Designing a minibinder against a DUF3820 family protein

The target is a DUF3820 family protein from Flavobacteriaceae.

Target sequence: MYNQHHKGKLLELAHYKMPFGKYKGRYLVDLPIAYLVWFRQKGYPPGKLGEHMQTMLDVKSDGLEPLIRKLQKEFPL

Starting binder sequence: SLRLLFAVLRAGYFFLVRKMGVSKEEAIDEVTEFALEYKIDDRKELIETLYNFLSEKFPGMDKESFVKFLNQ

Computed backbone of the complex, before any changes:
Amino acid sequence: MYNQHHKGKLLELAHYKMPFGKYKGRYLVDLPIAYLVWFRQKGYPPGKLGEHMQTMLDVKSDGLEPLIRKLQKEFPL
Amino acid sequence: SLRLLFAVLRAGYFFLVRKMGVSKEEAIDEVTEFALEYKIDDRKELIETLYNFLSEKFPGMDKESFVKFLNQ
Repeated sequence: MYNQHHKGKLLELAHYKMPFGKYKGRYLVDLPIAYLVWFRQKGYPPGKLGEHMQTMLDVKSDGLEPLIRKLQKEFPL
Repeated sequence: SLRLLFAVLRAGYFFLVRKMGVSKEEAIDEVTEFALEYKIDDRKELIETLYNFLSEKFPGMDKESFVKFLNQ
């Protein structure tokens, strides 16, 4: 159980995988932006998945995707 | 929240690239280091702490310009 540390939440986001659908098993950073936009338009899944998808759309749209890839490289599972 | 953190990191990243002429790769490295080291949930405090962090690495960064850029 994570408390309020940003680092733990960042690593969870960076390693979070899509649990269903066309891209099941992919890291969220590897999802096409259009796929994430579709969820924004139709409704994000409830819970942690939806929260991470919202954040990842922001990250990818703002050019911060390399930050996520750097976290994956420096803190592999 | 992570959304708050990334909103501030985005603004810091763009300020470094657009206003300071820092390369995209170096700007990513610095905002990543910041994100890993600081545990701040207050927006005002996060912006000020980010400025202090970046201004040590990139001398000549004007605080008023930085804060104004992040609050646009």

None of these binders has been made or tested, so every structure and binding effect described here is a prediction.

Design 1. The binder's Ile28Ala makes predicted binding much weaker than in the starting design, our reference until a design surpasses it. Ile28, in the binder's second helix, rests against the target's Leu64 and Pro66, whereas alanine only grazes target Leu67. A methyl group is probably too short to cover this nonpolar patch.

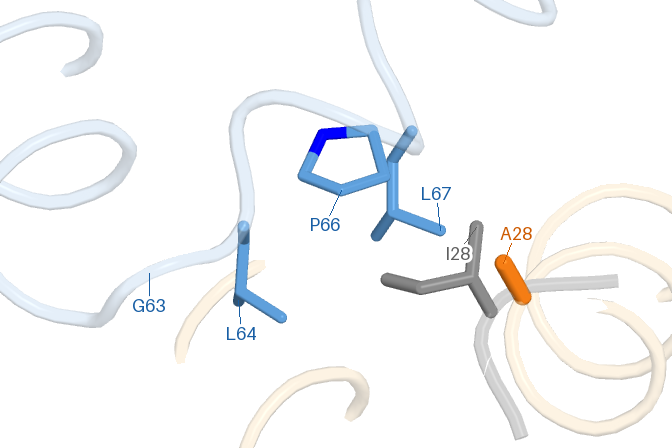
Ile28Ala near target Leu64, Pro66 and Leu67, with the old side chain in gray, the new one in orange and target residues in blue. Throughout, dashed lines are the polar contacts of just the one model drawn; the text goes by what most predictions agree on, which may be fewer bonds.

Design 2. Ile28Ser is predicted to impair binding severely. Serine gives up the close fit against target Leu64 and Pro66 and merely brushes Pro66, Leu67 and Lys70. Since a small polar side chain fares as poorly as a small nonpolar one, the likely common cause is the loss of isoleucine's hydrophobic surface.

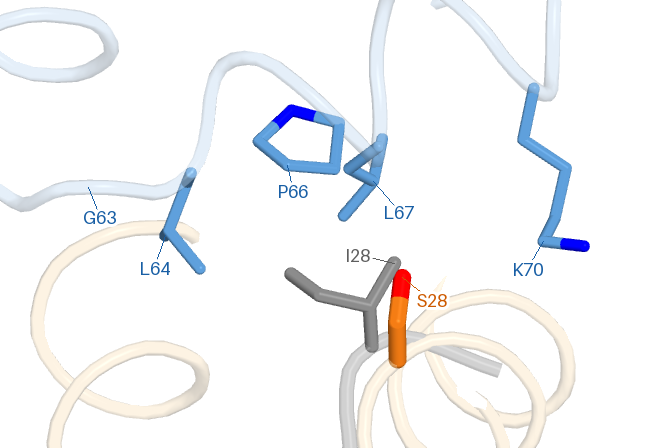
Ile28Ser with target Leu64, Pro66, Leu67 and Lys70.

Design 3. With Lys39Ser, in the loop after the second helix, predicted binding is stronger. Lysine lies against target His5; serine instead contacts target His6 and hydrogen-bonds to its backbone. A short polar side chain can form such a bond with little loss of flexibility, which may explain the gain. This design becomes the reference, and Ser39 is carried forward.

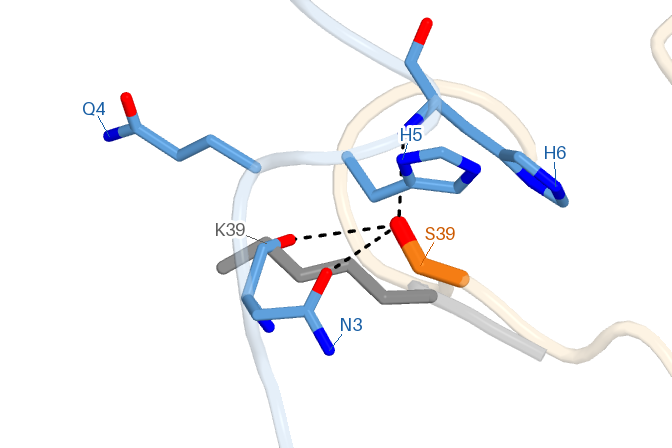
Lys39Ser beside target Asn3, Gln4, His5 and His6.

Design 4. Phe58Val, in a binder loop, weakens predicted binding. Neither residue keeps a lasting contact with the target, so the effect is presumably indirect. Binder Leu5 leaves target His6 and Leu10, and Ser39 loses its hydrogen bond, although the backbone of binder Ala35 gains one to His6. Phe58 may support the binder's own fold, and it stays.

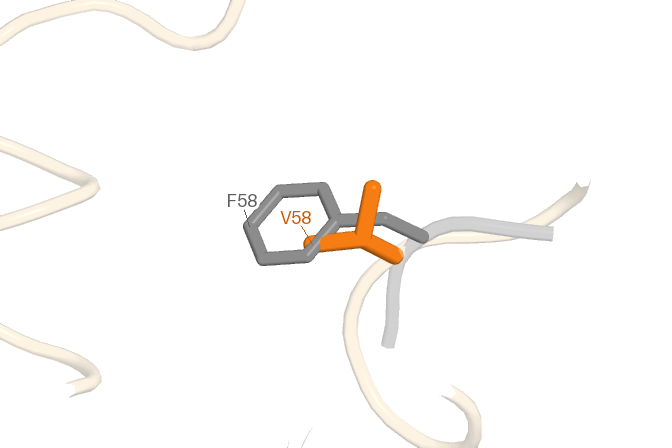
Phe58Val, with no target residue near enough to be drawn.

Design 5. Ile28Val and Leu36Ile together leave predicted binding far weaker. Val28 still meets target Pro66 and adds Leu67, while Ile36 keeps target Leu71 and Phe75 but loses Lys7. Binder Phe6 also moves off target Leu10, Leu13 and Leu67 toward Asp58 and Leu64. Even conservative changes in the second helix can apparently disturb the fit of the first, though we cannot tell which is responsible.

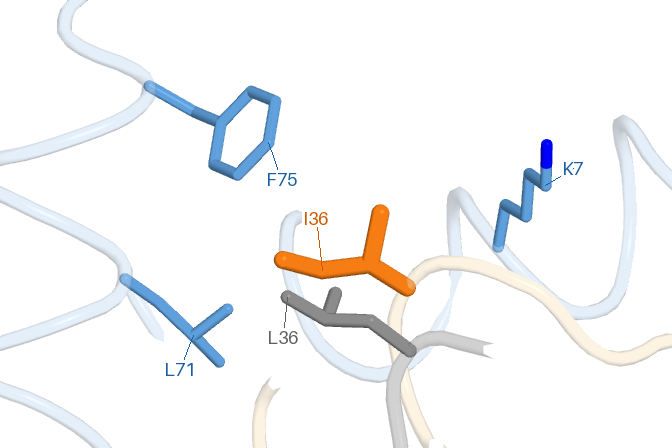
Leu36Ile with target Lys7, Leu71 and Phe75.

Design 6. For Phe6Trp, predicted binding is about the same. Phe6, in the first helix, sits among the target's Leu10, Leu13, Thr55, Val59 and Leu67. Tryptophan fills much the same hydrophobic site, trading Leu13 for Leu64, but the binder shifts: its Leu2 leaves target Leu10 for Glu51, His52 and Thr55, and its Arg3 loses a hydrogen bond to target Gln54. Gains and losses seem to cancel, and the reference keeps Phe6.

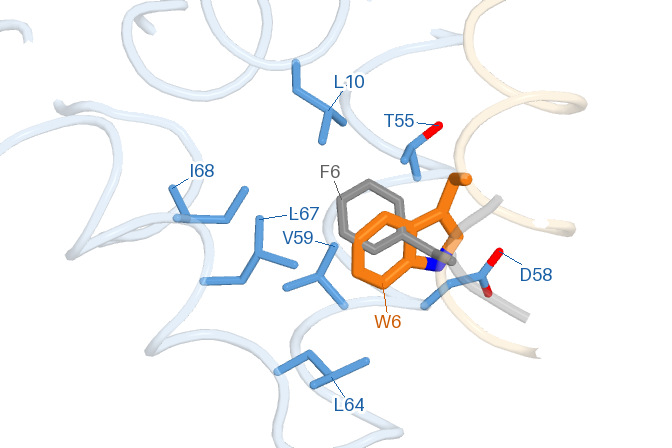
Phe6Trp among target Leu10, Thr55, Val59, Leu64 and Leu67.

Design 7. The pair Phe6Ala and Arg10Ile is predicted to impair binding greatly. Alanine leaves the aromatic site nearly empty, with only faint contact to target Thr55 and Val59. Ile10, a helical turn along, lies against target Asp58, Asp62 and Leu64 but cannot form arginine's salt bridge to Asp62. Both the cavity and the lost charge pairing plausibly contribute.

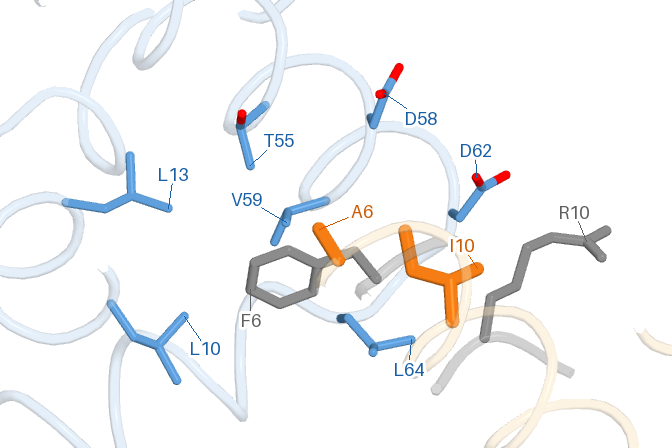
Phe6Ala and Arg10Ile with target Leu10, Thr55, Val59, Asp62 and Leu64.

Design 8. Glu37Lys and Leu70Ala, in the second and fourth helices, are predicted to improve binding. Neither position makes lasting contact with the target before or after, so the contacts do not explain the gain. Altered overall charge or internal packing is possible, and neither change can be credited alone. Both join Ser39 in the new reference.

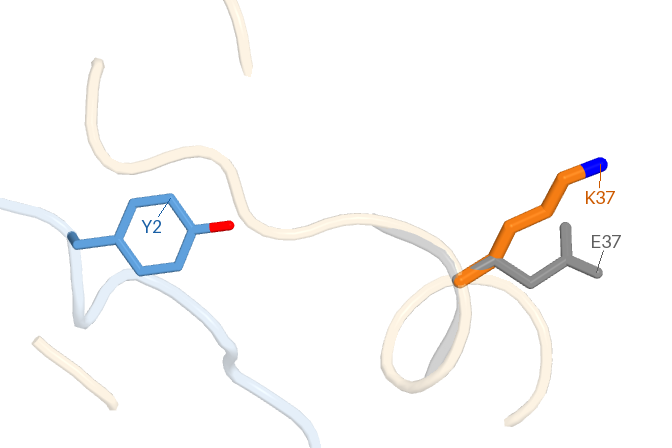
Glu37Lys with target Tyr2.

Design 9. Predicted binding is weaker with Phe6Asn and Tyr38Gln. Asn6 retains only target Val59 from the aromatic site and hydrogen-bonds to target Asp62. In the loop, Gln38 forms hydrogen bonds with target His6, which tyrosine hardly reached, while binder Ser39 loses its own. The new polar contacts probably fail to repay the loss of a buried ring.

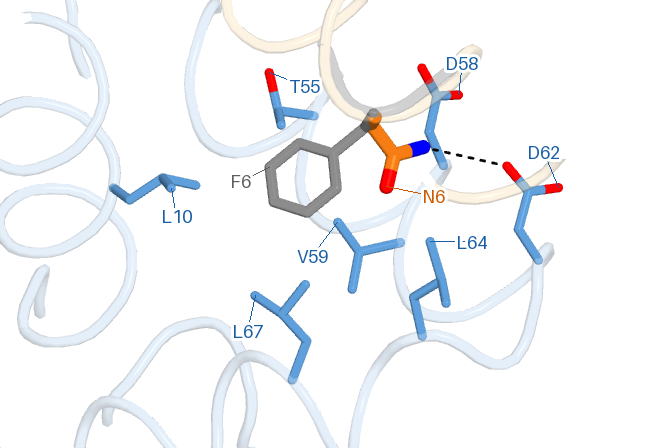
Phe6Asn with target Leu10, Thr55, Val59, Asp62 and Leu67.

Design 10. Tyr38Phe leaves predicted binding essentially unchanged. Either ring only skims target His6, so the tyrosine hydroxyl appears to add little at this edge of the interface. The reference retains Tyr38.

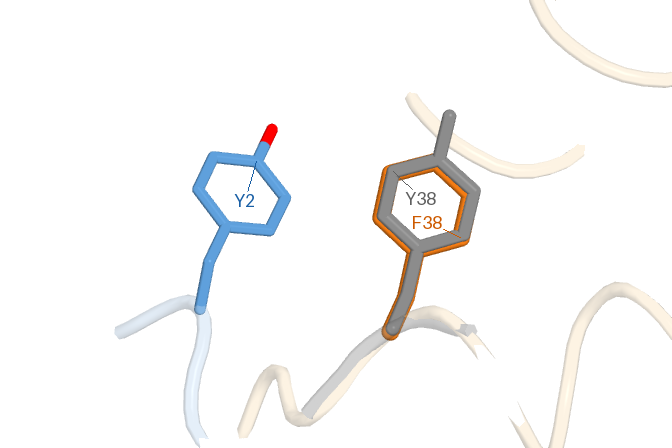
Tyr38Phe with target Tyr2.

Design 11. Combining Arg10Met with Tyr13Phe, both in the first helix, is predicted to impair binding. Methionine still lies against target Asp62 but has no charge for a salt bridge. Phe13 meets target Leu64 as tyrosine did, though binder Ile28 slips off that leucine. The missing salt bridge is the likelier cause, but the changes are not tested separately.

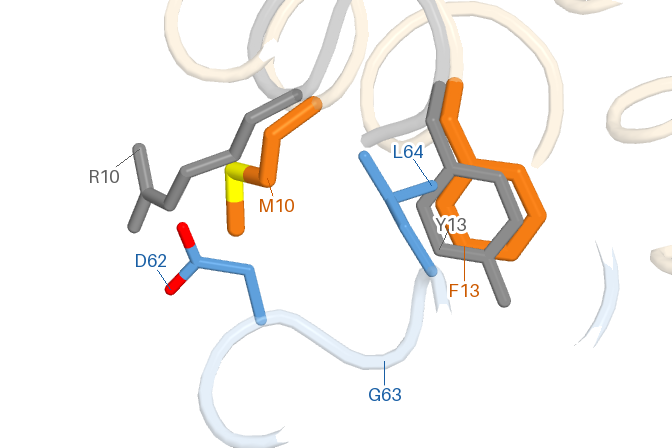
Arg10Met and Tyr13Phe with target Asp62, Gly63 and Leu64.

Design 12. Ile28Trp with Thr32Tyr gives weaker predicted binding. Trp28 keeps target Leu64 and Pro66 and extends to Gly63 and Leu67. Tyr32 keeps threonine's contacts with target Leu67 and Lys70, adds Leu71 and hydrogen-bonds to Glu74. However, binder Tyr13 loses target Leu64, and binder Leu36 loses Leu71. The bulky rings may crowd out their neighbours, so broader contact need not mean a better fit.

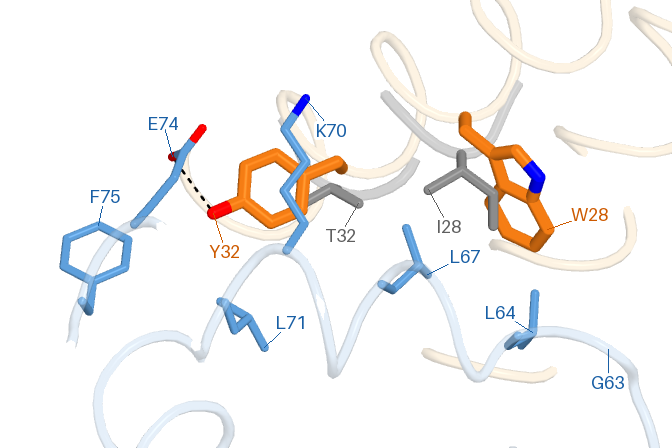
Ile28Trp and Thr32Tyr with target Gly63, Leu64, Leu67, Lys70, Leu71 and Glu74.

Design 13. Arg10Lys makes no appreciable difference to predicted binding. Lysine preserves both the contact and the salt bridge with target Asp62, and binder Ile28 leaves target Leu64 at no evident cost. Set beside the uncharged replacements in designs 7 and 11, this suggests that positive charge matters more here than arginine's particular shape. Arg10 stays in the reference.

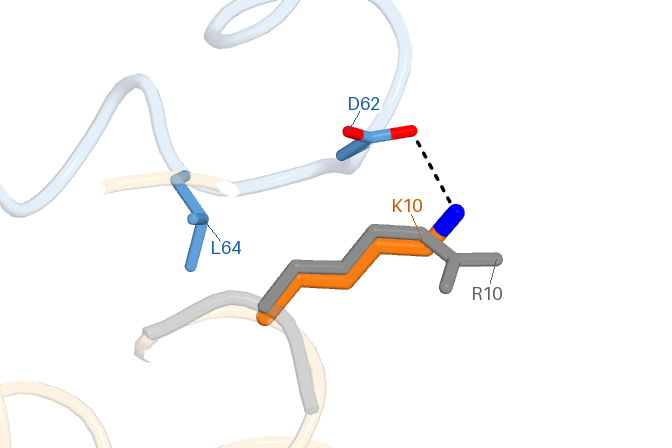
Arg10Lys with target Asp62 and Leu64.

Design 14. With Ser39Asn, predicted binding holds about level. Like serine in the current reference, asparagine touches target His5 and His6 and hydrogen-bonds to the His6 backbone. Either compact, neutral polar side chain seems able to do this job, and Ser39 is kept.

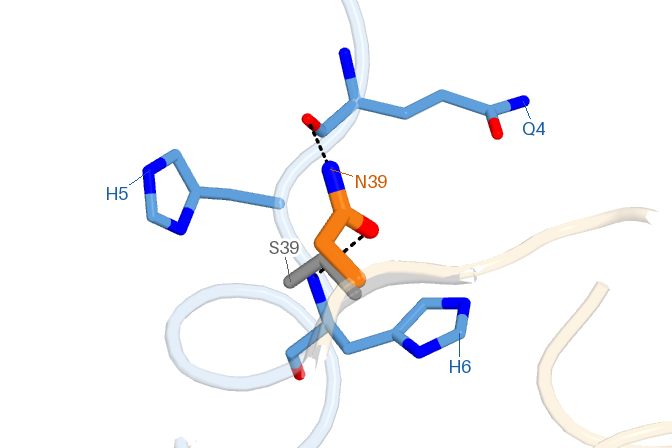
Ser39Asn beside target Gln4, His5 and His6.

Design 15. Predicted binding becomes much weaker with Phe6Thr and Leu36Ser. Of their predecessors' partners on the target, Thr6 keeps only Thr55 and Ser36 only Phe75. Binder Arg3 also draws away from target Gln54 and Thr55. Each helix loses a large hydrophobic side chain, probably leaving the target's leucines poorly covered, though the share of each change is unknown.

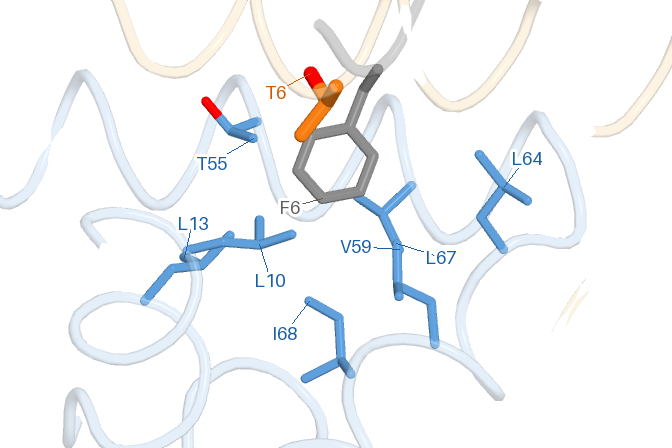
Phe6Thr with target Leu10, Leu13, Thr55, Val59 and Leu67.

Design 16. Leu36Met is predicted to have little effect on binding. Methionine maintains leucine's contacts with target Lys7, Leu71 and Phe75 and also reaches Leu10 and Leu11. The site evidently accepts a flexible nonpolar chain, whose extra reach may be offset by the cost of holding it still. The reference keeps Leu36.

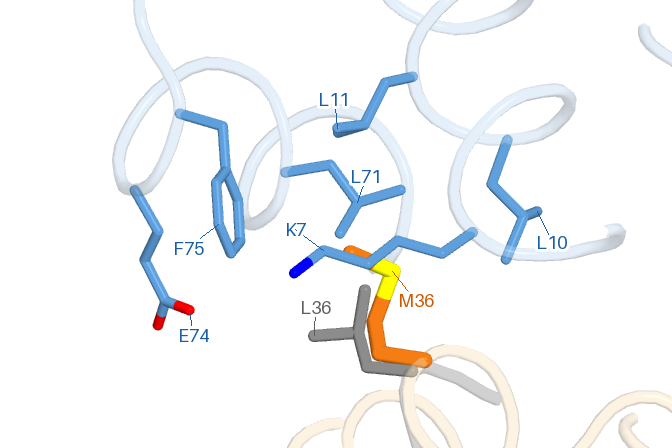
Leu36Met with target Lys7, Leu10, Leu11, Leu71 and Phe75.

Design 17. Leu2Glu and Ser39Glu are together predicted to impair binding. Leu2, at the start of the first helix, rests on target Lys9, Leu10 and Leu13. Glutamate instead hydrogen-bonds to target His52 and Thr55, close to the like-charged Glu51. Glu39 loses the bond to target His6 and only grazes Lys7 and Gly8. The binder shifts, taking its Phe6 off target Leu10 and Leu13. Lost hydrophobic contact, charge repulsion and the released loop may all contribute.

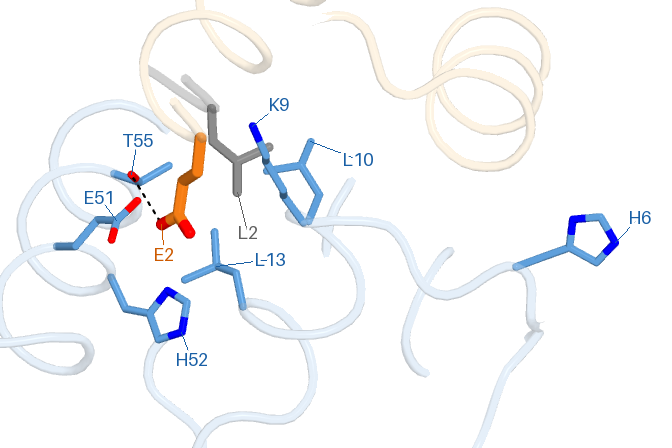
Leu2Glu with target Lys9, Leu10, Leu13, Glu51, His52 and Thr55.

Design 18. With Ala35Leu and Ser39Ile, predicted binding is far weaker. Leu35, in the second helix, presses against target Leu10 and Leu67, where alanine only brushed His6 and Leu10. Ile39 touches target Tyr2, Asn3 and His6, but its side chain cannot hydrogen-bond. Binder Asp41 also loses its bond to His6, while binder Leu5 and Leu36 lose target Leu10 and Lys7, respectively. Crowding at position 35, lost polar contacts in the loop, or both could be responsible.

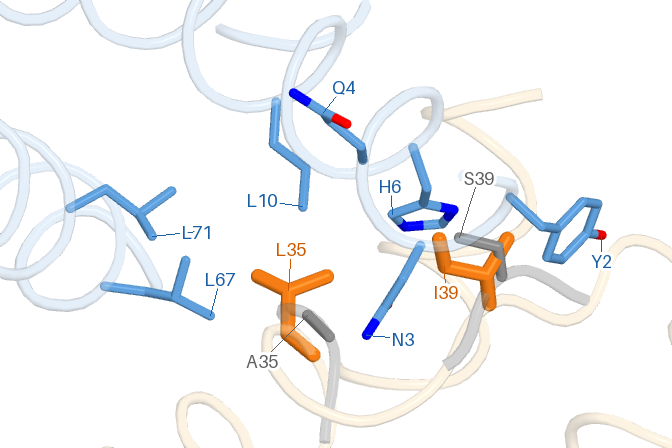
Ala35Leu and Ser39Ile with target Tyr2, Asn3, His6, Leu10 and Leu67.

The best design overall is design 8, which carries Glu37Lys, Lys39Ser and Leu70Ala. Its predicted binding is much stronger than that of the starting binder, and its interface is modelled with confidence.

Final binder sequence: SLRLLFAVLRAGYFFLVRKMGVSKEEAIDEVTEFALKYSIDDRKELIETLYNFLSEKFPGMDKESFVKFANQ

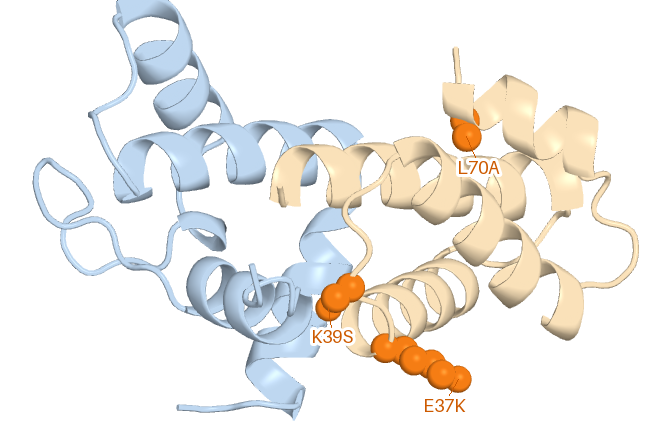
The whole final complex, with the target in pale blue, the binder in pale orange and side chains that differ from the start as orange spheres.

For this target, the predictions favor a hydrophobic face built from the binder's first two helices. Position 6 calls for a large aromatic side chain, phenylalanine or tryptophan, among target Leu10, Thr55, Val59 and Leu67, with binder Leu2 and Leu5 covering the surface around target Leu10. Isoleucine is the best residue tried at position 28, against target Leu64 and Pro66, and leucine or methionine suits position 36, against target Leu71 and Phe75.

Around this face, the predictions favor arginine or lysine at position 10 to pair with target Asp62, and serine or asparagine at 39 to bond to the target's His6 backbone. The salt bridges from binder Arg3 to target Asp58 and from binder Asp29 to target Lys70 persist in the final design, though neither binder residue is varied. Away from the interface, Phe58 is worth keeping, as is the pair Lys37 and Ala70.

The predictions argue against small side chains at position 28. On the less certain evidence of paired changes, they also disfavor small or polar residues at 6 and 36, uncharged ones at 10, added bulk at 28, 32 and 35, glutamate at 2, and glutamate or isoleucine at 39.